# A nanobody against an Actinomadura anti-sigma factor antagonist

The target is an anti-sigma factor antagonist, or possibly one domain of it, from an unclassified Actinomadura.

Target sequence: MTAMSESAGTGPTLSTVVGAAGPWTTVELTGELDLATAPALLDEVAGLIAREAPPRIALEVSRVSFCDSSGINVFIRLWKRAAACGGELVLLRPPARLADLVSRAGLDEHLRVCEALPEVPGATPEPA

The site is largely helical. Target residues I72, I76, W79, L101, A105 and L107 offer nonpolar surface, S69, S70, N73 and H110 offer hydrogen bonds, and R77, K80 and R104 add positive charge.

Starting nanobody: QVQLQESGGGLVMTGGSLRLSCAVSGRTDDLLTMAWFRQAPGKEREFVSGMGLVVGKTYSADSVKDRFTISRDKTKNTVYLQMNSLKPEDTAVYYCAASDYFYLFDSPDEDEYEYWGQGTQVTVSS

Predicted complex (target, then binder):
Amino acid sequence: MTAMSESAGTGPTLSTVVGAAGPWTTVELTGELDLATAPALLDEVAGLIAREAPPRIALEVSRVSFCDSSGINVFIRLWKRAAACGGELVLLRPPARLADLVSRAGLDEHLRVCEALPEVPGATPEPA
Amino acid sequence: QVQLQESGGGLVMTGGSLRLSCAVSGRTDDLLTMAWFRQAPGKEREFVSGMGLVVGKTYSADSVKDRFTISRDKTKNTVYLQMNSLKPEDTAVYYCAASDYFYLFDSPDEDEYEYWGQGTQVTVSS
């Protein structure tokens, strides 16, 4: 069930910077990932996934100060979309609290959590 | 366009066991969570047990966590509720529910589930 509404327009508490590093499209997140900010993040990154073949998306999360279930749901949705297109979504440098949340959700069994961008050799790693 | 169909209910003696099944069909690709709820006569519907379908762990209400186990058979697209050490207070209509949202640390509310089965009666006699 989607709970997002227009009430989140009082000012951004999450900002994104899109970039590139080798084969990766990077999305640097700063701020809070919650019910108010999750829909815009989902829409933006889903758009990036749709334009890549295959999509290789790295969410740089070292500056995420808050994340709840809404954020976890965004990560799940984006990971599924990237995988469906033959690509991958990774979480880069999560702070300890976010890494713990991801682990308790069991998401790290599906989505790679990294301290540095993975190398993409001449052969693509096989998805699980 | 998700359909849920419960089965496996019935009459059982105190201390007995039952396994409920919930068959899932339709457009199931976006489902992230499944749960069992129950409603006893004269009471409000309450959460029993739930699980993530893609990520996550199982979770159960305190009143049943040592006796009931939720599980899934992906090949049959079916979720089960194994109910052991049944008590008369477990007498209720049991409902299967599904959502496209993953619940973590939240107290699951029935309003957060979009799809519901018709229910199956479980009666525990003393």
């Amino acid at each position: 069930m989607t709970a997002m509404s227009e009430s989140a327009g009082t000012g951004p508490t999450l900002s994104t910077v899109v970039g590139a590093a080798g084969p990766w499209t990077t999305v640097e997140l700063t701020g809070e990932l919650d019910l108010a900010t999750a829909p815009a993040l989902l829409d933006e990154v889903a758009g990036l996934i749709a334009r890549e073949a295959p999509p290789r998306i790295a969410l740089e999360v070292s500056r995420v100060s808050f994340c709840d279930s809404s954020g976890i749901n965004v990560f799940i949705r984006l990971w599924k979309r990237a995988a469906a297109c033959g690509g991958e979504l990774v979480l880069l440098r999560p702070p300890a609290r976010l890494a713990d949340l991801v682990s308790r959700a069991g998401l790290d069994e599906h989505l790679r959590v990294c301290e540095a961008l993975p190398e993409v050799p001449g052969a693509t790693p096989e998805p699980a | 366009q998700v359909q849920l169909q419960e089965s496996g209910g019935g009459l059982v003696m105190t201390g007995g066991s039952l396994r409920l099944s919930c068959a899932v069909s339709g457009r199931t690709d976006d489902l992230l969570t499944m749960a069992w709820f129950r409603q006893a006569p004269g009471k409000e519907r309450e959460f029993v047990s739930g699980m993530g379908l893609v990520v996550g762990k199982t979770y159960s209400a305190d009143s049943v966590k040592d006796r009931f186990t939720i599980s899934r058979d992906k090949t049959k697209n079916t979720v089960y509720l194994q109910m052991n050490s049944l008590k008369p207070e477990d007498t209720a209509v049991y409902y299967c529910a599904a959502s496209d949202y993953f619940y973590l640390f939240d107290s699951p509310d029935e309003d957060e589930y979009e799809y519901w089965g018709q229910g199956t009666q479980v009666t525990v006699s003393s």

Numbering runs sequentially along each chain, without an antibody scheme. All structures and binding outcomes here are computed, and none is measured.

In the starting binder's CDR1, L32 rests against target I76 and R77, while D29 and D30 engage K80 and R77, respectively. CDR2 sets V54 against target W79 and V55 against I76, L107 and H110. CDR3 contributes D100, Y101, F102 and L104. Each trial modifies the best design so far, called the baseline.

## Trial 1: D29Y and Y101W

With D29Y and Y101W, predicted binding comes out far weaker than for the baseline. Binder D29 ordinarily hydrogen-bonds through its backbone to target K80, while Y101 lies against S69 and N73 and bonds to the S70 backbone. Tryptophan is bulkier and lacks tyrosine's hydroxyl, but the variant cannot be placed reliably, and neither change can be singled out.

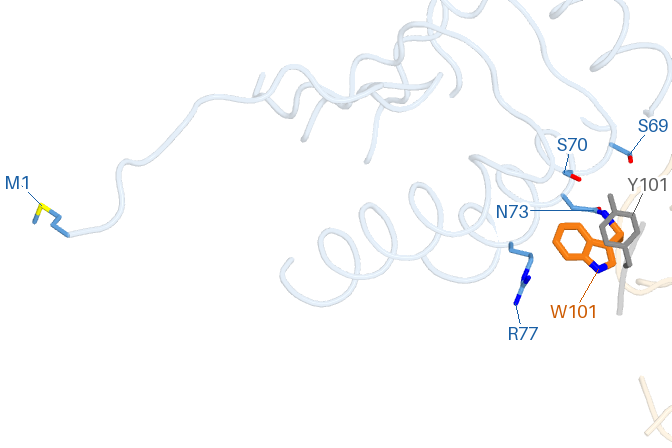
Y101W near target S69, S70 and N73, with the old side chain gray, the new one orange and target residues blue. In every panel, a dashed line is a polar contact in that particular model; only those that persist from model to model count as bonds in the text.

## Trial 2: V55Y and Y113V

The computed effect of V55Y and Y113V on binding is strongly unfavorable. Binder V55 nestles among target I76, L107 and H110, whereas Y113 makes no lasting contact. A tyrosine ring may crowd the valine's niche, though no dependable structure emerges to show it.

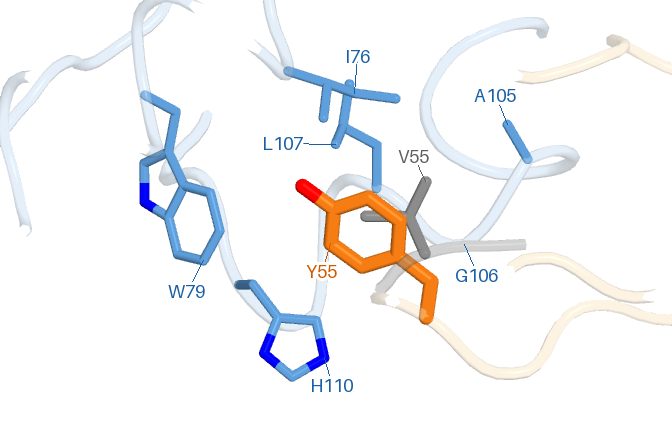
V55Y among target I76, W79, L107 and H110.

## Trial 3: L32A and G56S

Compared with the baseline, L32A and G56S produce much looser predicted binding. Alanine shortens the side chain that meets target I76 and R77, and serine may constrain the backbone where G56 hydrogen-bonds to that of target A105. Either could matter, since the variant's placement is uncertain.

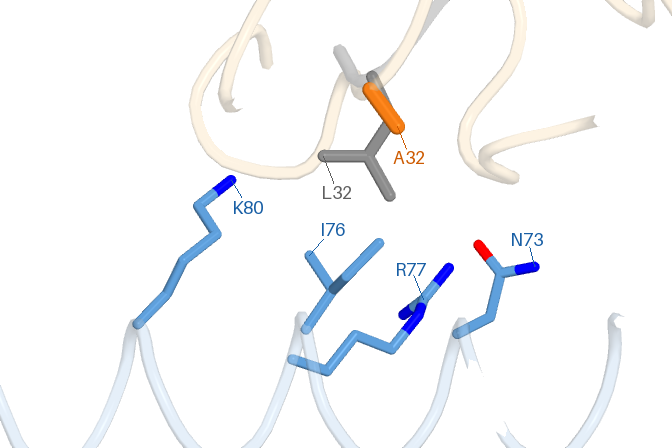
L32A beside target I76, R77 and K80.

## Trial 4: Y101F and L104M

According to the prediction, the Y101F, L104M variant binds about as well as the baseline, which stays in place. Binder F101 loses the hydrogen bond to target S70 but lies against S69, S70 and N73. Binder M104 still covers target L101 and A105, without the backbone bond to S69, and V54 gains contact with I76. Preserved nonpolar contact may offset the lost bonds.

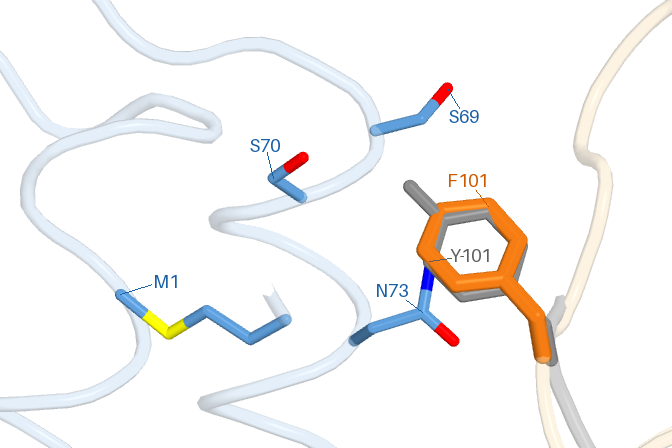
Y101F beside target S69, S70 and N73.

## Trial 5: F102M and F105W

With F102M and F105W, modelled binding comes out about equal to the baseline, and neither is kept. Binder M102 retains the backbone hydrogen bond to target N73 but gives up the ring's contacts with I72, I76 and A105. Binder W105 loses a glancing contact with target R104, while V54 gains I76. The contacts do not explain why these losses cost so little.

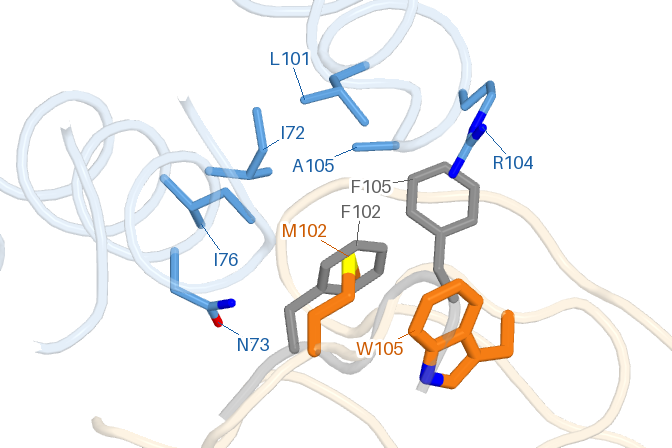
F102M and F105W near target I72, I76, R104 and A105.

## Trial 6: L32Y and L104K

For binding to the target, L32Y with L104K is predicted to be highly unfavorable. Both binder leucines cover nonpolar surface, L32 at target I76 and L104 at target L101 and A105. Added bulk at the first or buried charge at the second could be responsible, but the new contacts cannot be established.

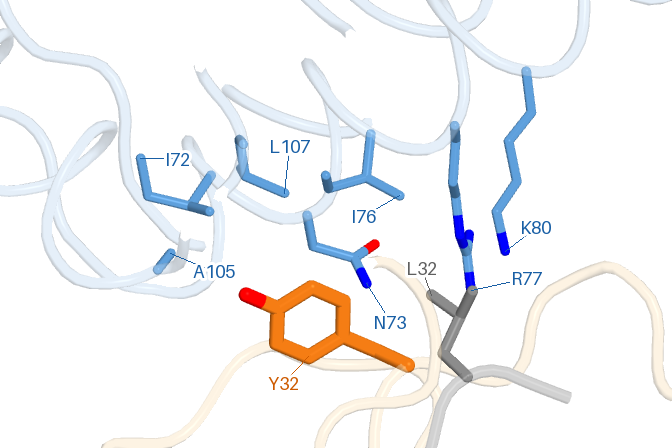
L32Y near target I76, R77 and K80.

## Trial 7: V55Y and D100N

Relative to the baseline, V55Y and D100N produce far looser computed binding. The variant has no trustworthy placement. Binder D100 bonds to target R77 through its backbone, which asparagine could also do, although the negative charge disappears. This repeated setback with V55Y suggests crowding near target I76, L107 and H110, without isolating it.

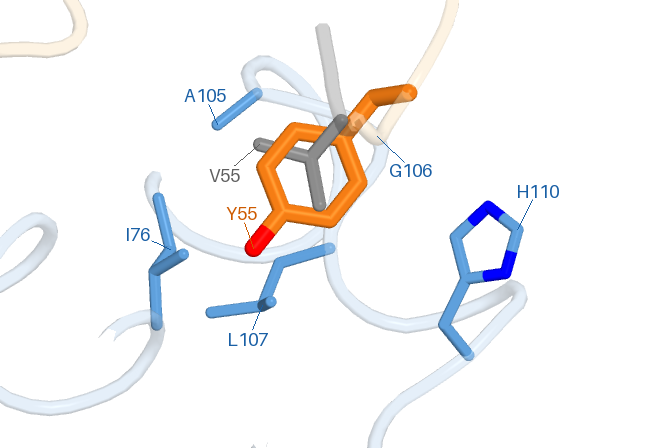
V55Y beside target I76, G106, L107 and H110.

## Trial 8: L32E and D106T

The prediction has the L32E, D106T variant binding worse than the baseline. Binder E32 trades contact with target I76 and R77 for a salt bridge to K80, while binder position 106 stays unengaged. CDR2 gains some packing, but backbone hydrogen bonds from binder D30 to target R77 and from G56 to A105 disappear. The new charge pair seems insufficient compensation.

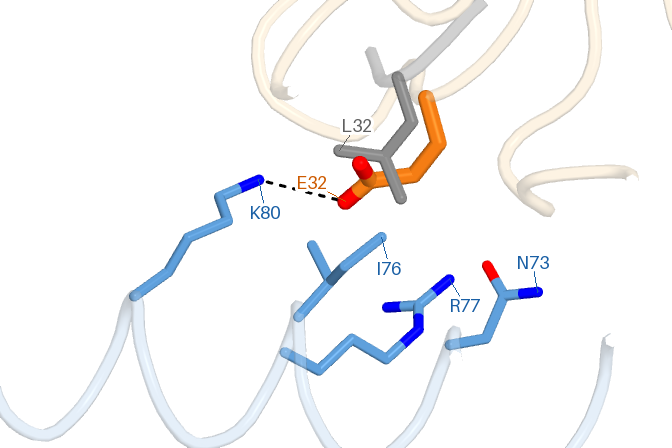
L32E near target I76, R77 and K80.

## Trial 9: V54T and F102T

With V54T and F102T, expected binding falls far below the baseline. Binder V54 normally touches target W79, and F102 covers I72, I76 and A105. Threonine brings a hydroxyl to both nonpolar patches and much less surface at position 102, a plausible cause given that no reliable complex is available.

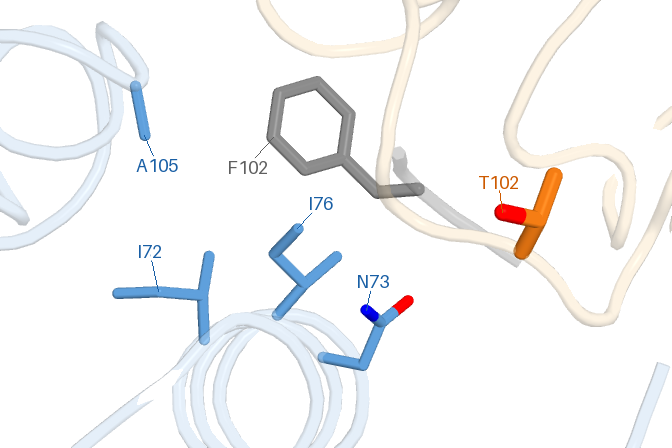
F102T, superimposed on the baseline's pose, with target I72, N73, I76 and A105.

## Trial 10: G56M and Y101L

The modelled effect of G56M and Y101L is unfavorable. Binder M56 loses the backbone hydrogen bond to target A105 and only grazes H110. Leucine at binder position 101 keeps target N73 but lets go of S69 and S70, perhaps for lack of reach and a hydroxyl. New contact between binder V55 and target G106 apparently does not compensate.

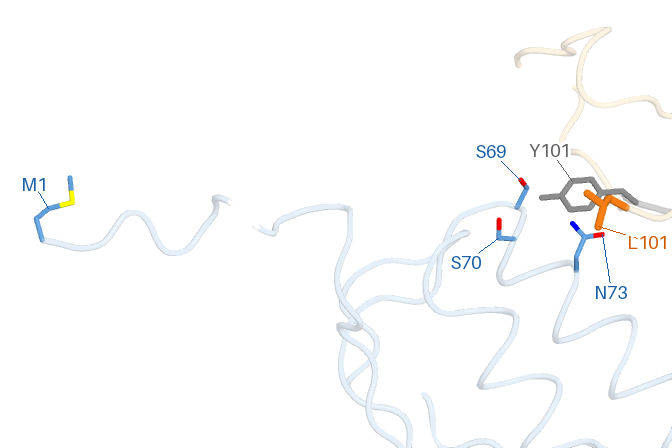
Y101L beside target S69, S70 and N73.

## Trial 11: F102K and E114S

Against the baseline, F102K and E114S yield much looser predicted binding. Binder E114 has no stable partner on the target, so suspicion falls on placing a charge where F102 meets I72, I76 and A105. The variant's arrangement is too uncertain to confirm this.

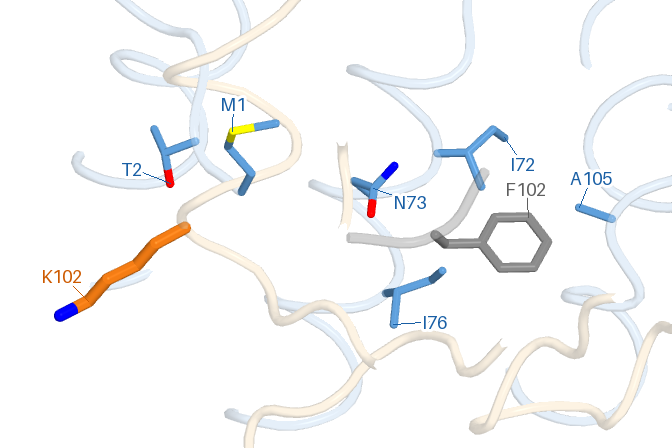
F102K, overlaid on the baseline's pose, with target I72, N73, I76 and A105.

## Trial 12: V55T and Y103F

According to the prediction, the V55T, Y103F variant binds better, and it becomes the baseline. Binder T55, similar in size to valine, keeps target H110 but leaves I76 and L107, and F103 makes no persistent contact. Binder Y101 gains a hydrogen bond to target S69, L104 shifts from target A105 to S69 and I72, and G56 loses its bond to A105. The benefit may come from this resettling of CDR3, and either change could drive it.

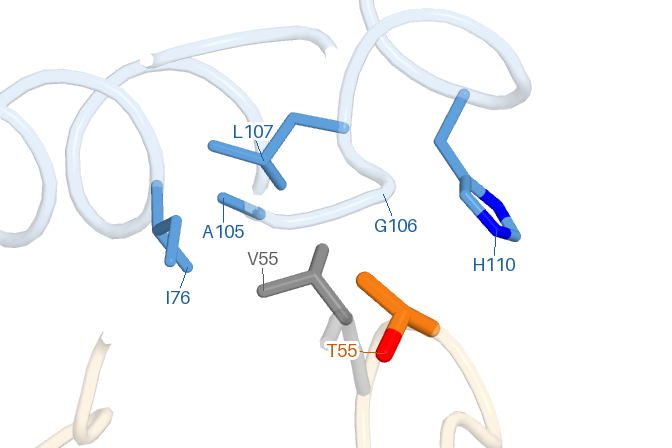
V55T among target I76, G106, L107 and H110.

## Trial 13: L31V and S107N

With L31V and S107N, predicted binding comes out stronger, and both join the baseline. Binder L31 only brushes target K80, and neither replacement steadily touches the target. Elsewhere, binder F105 settles against target L101, R104 and A105, while D29 loses its bond to K80 and D30 its salt bridge to R77. The effect appears indirect, with aromatic packing perhaps outweighing the polar losses.

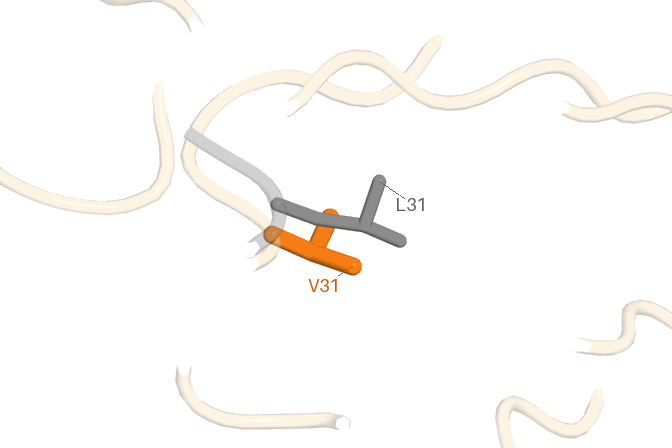
L31V, with no target residue near enough to draw.

## Trial 14: L32F and F102Y

L32F with F102Y is computed to be very unfavorable for binding. In this baseline, binder L32 meets target I76 and K80, and F102 sits among I72, I76, A105 and L107. A ring may be too large at position 32, or the hydroxyl costly to bury at 102, but the variant's contacts remain unresolved.

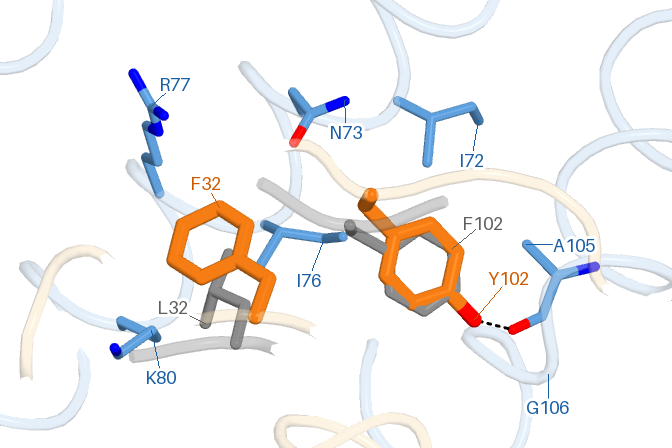
F102Y and L32F near target I72, I76, K80 and A105.

## Trial 15: L104T and F105Y

Compared with the baseline, L104T and F105Y give looser modelled binding. Binder T104 keeps target S69 but loses I72, and Y105 no longer holds against target L101, R104 and A105. Both changes add polarity where hydrocarbon surface seems preferred.

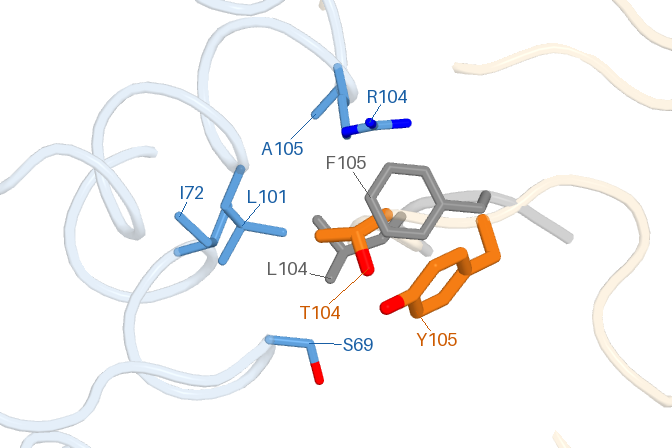
L104T and F105Y beside target S69, I72, L101, R104 and A105.

## Trial 16: Y101F and L104V

The Y101F, L104V variant is predicted to bind worse than the baseline. Binder F101 loses the hydrogen bonds to target S69 and S70. Binder V104 adds target A105 and K57 bonds to the target R104 backbone, but F102 loses I72 and A105, and F105 also loses A105. Because Y101F is tolerated in trial 4, the cost may reflect disturbed packing or the altered baseline.

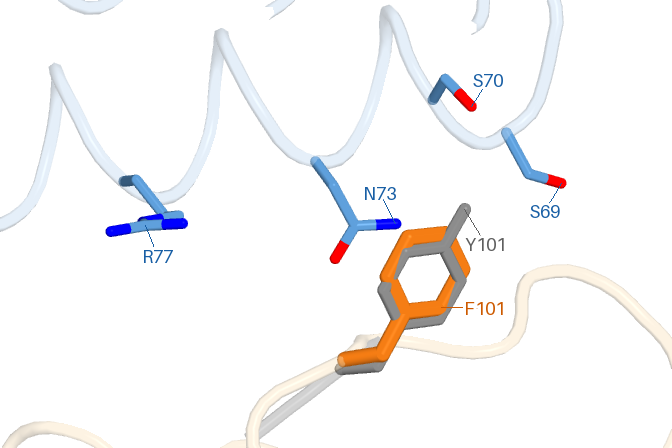
Y101F near target S69, S70, N73 and R77.

## Trial 17: D100E and Y101D

With D100E and Y101D, computed binding comes out far weaker than for the baseline. Binder E100 loses the backbone bond to target R77, and D101 merely skims N73, surrendering tyrosine's packing and hydrogen bonds. Binder F105 also slips from target R104 and A105. Extra negative charge seems a poor substitute for fit, even near an arginine.

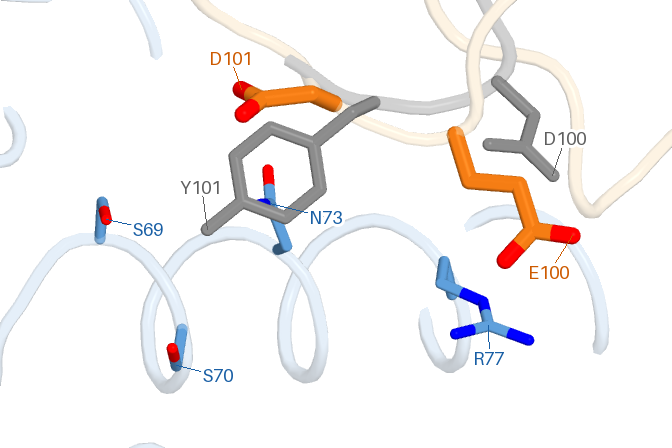
Y101D and D100E beside target S69, S70, N73 and R77.

## The design with L31V, V55T, Y103F and S107N

The best design comes from trial 13 and includes the changes of trial 12. It is predicted to bind far better than the start, with moderate confidence in its interface.

Final sequence: QVQLQESGGGLVMTGGSLRLSCAVSGRTDDVLTMAWFRQAPGKEREFVSGMGLVTGKTYSADSVKDRFTISRDKTKNTVYLQMNSLKPEDTAVYYCAASDYFFLFDNPDEDEYEYWGQGTQVTVSS

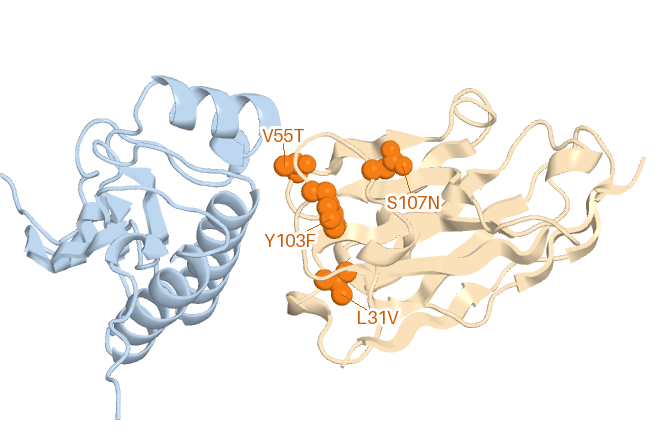
The final complex, with the target pale blue, the binder pale orange and the changed side chains as orange spheres.

## What the target favors

The predictions favor a largely nonpolar CDR3 surface. Binder F102 covers target I72, I76, A105 and L107, binder L104 meets S69 and I72, and binder F105 lies against target L101, R104 and A105. Methionine is tolerated at binder positions 102 and 104 in the pairs tried on the starting design. Binder position 101 suits tyrosine, which combines packing with hydrogen bonds to target S69 and S70. The backbones of binder D100 and F102 anchor the loop to target R77 and N73.

Outside CDR3, the predictions favor modest side chains: leucine at binder position 32 against target I76 and K80, valine at 54 against W79, and threonine at 55 against G106 and H110. Positions without direct contact also deserve attention, as they may influence how the loops settle.

Because all changes come in pairs, individual preferences remain inferences. The predictions argue against rings at binder positions 32 and 55, alanine or glutamate at 32, tryptophan or a nonaromatic residue at 101, and polar or charged side chains at 102 and 104.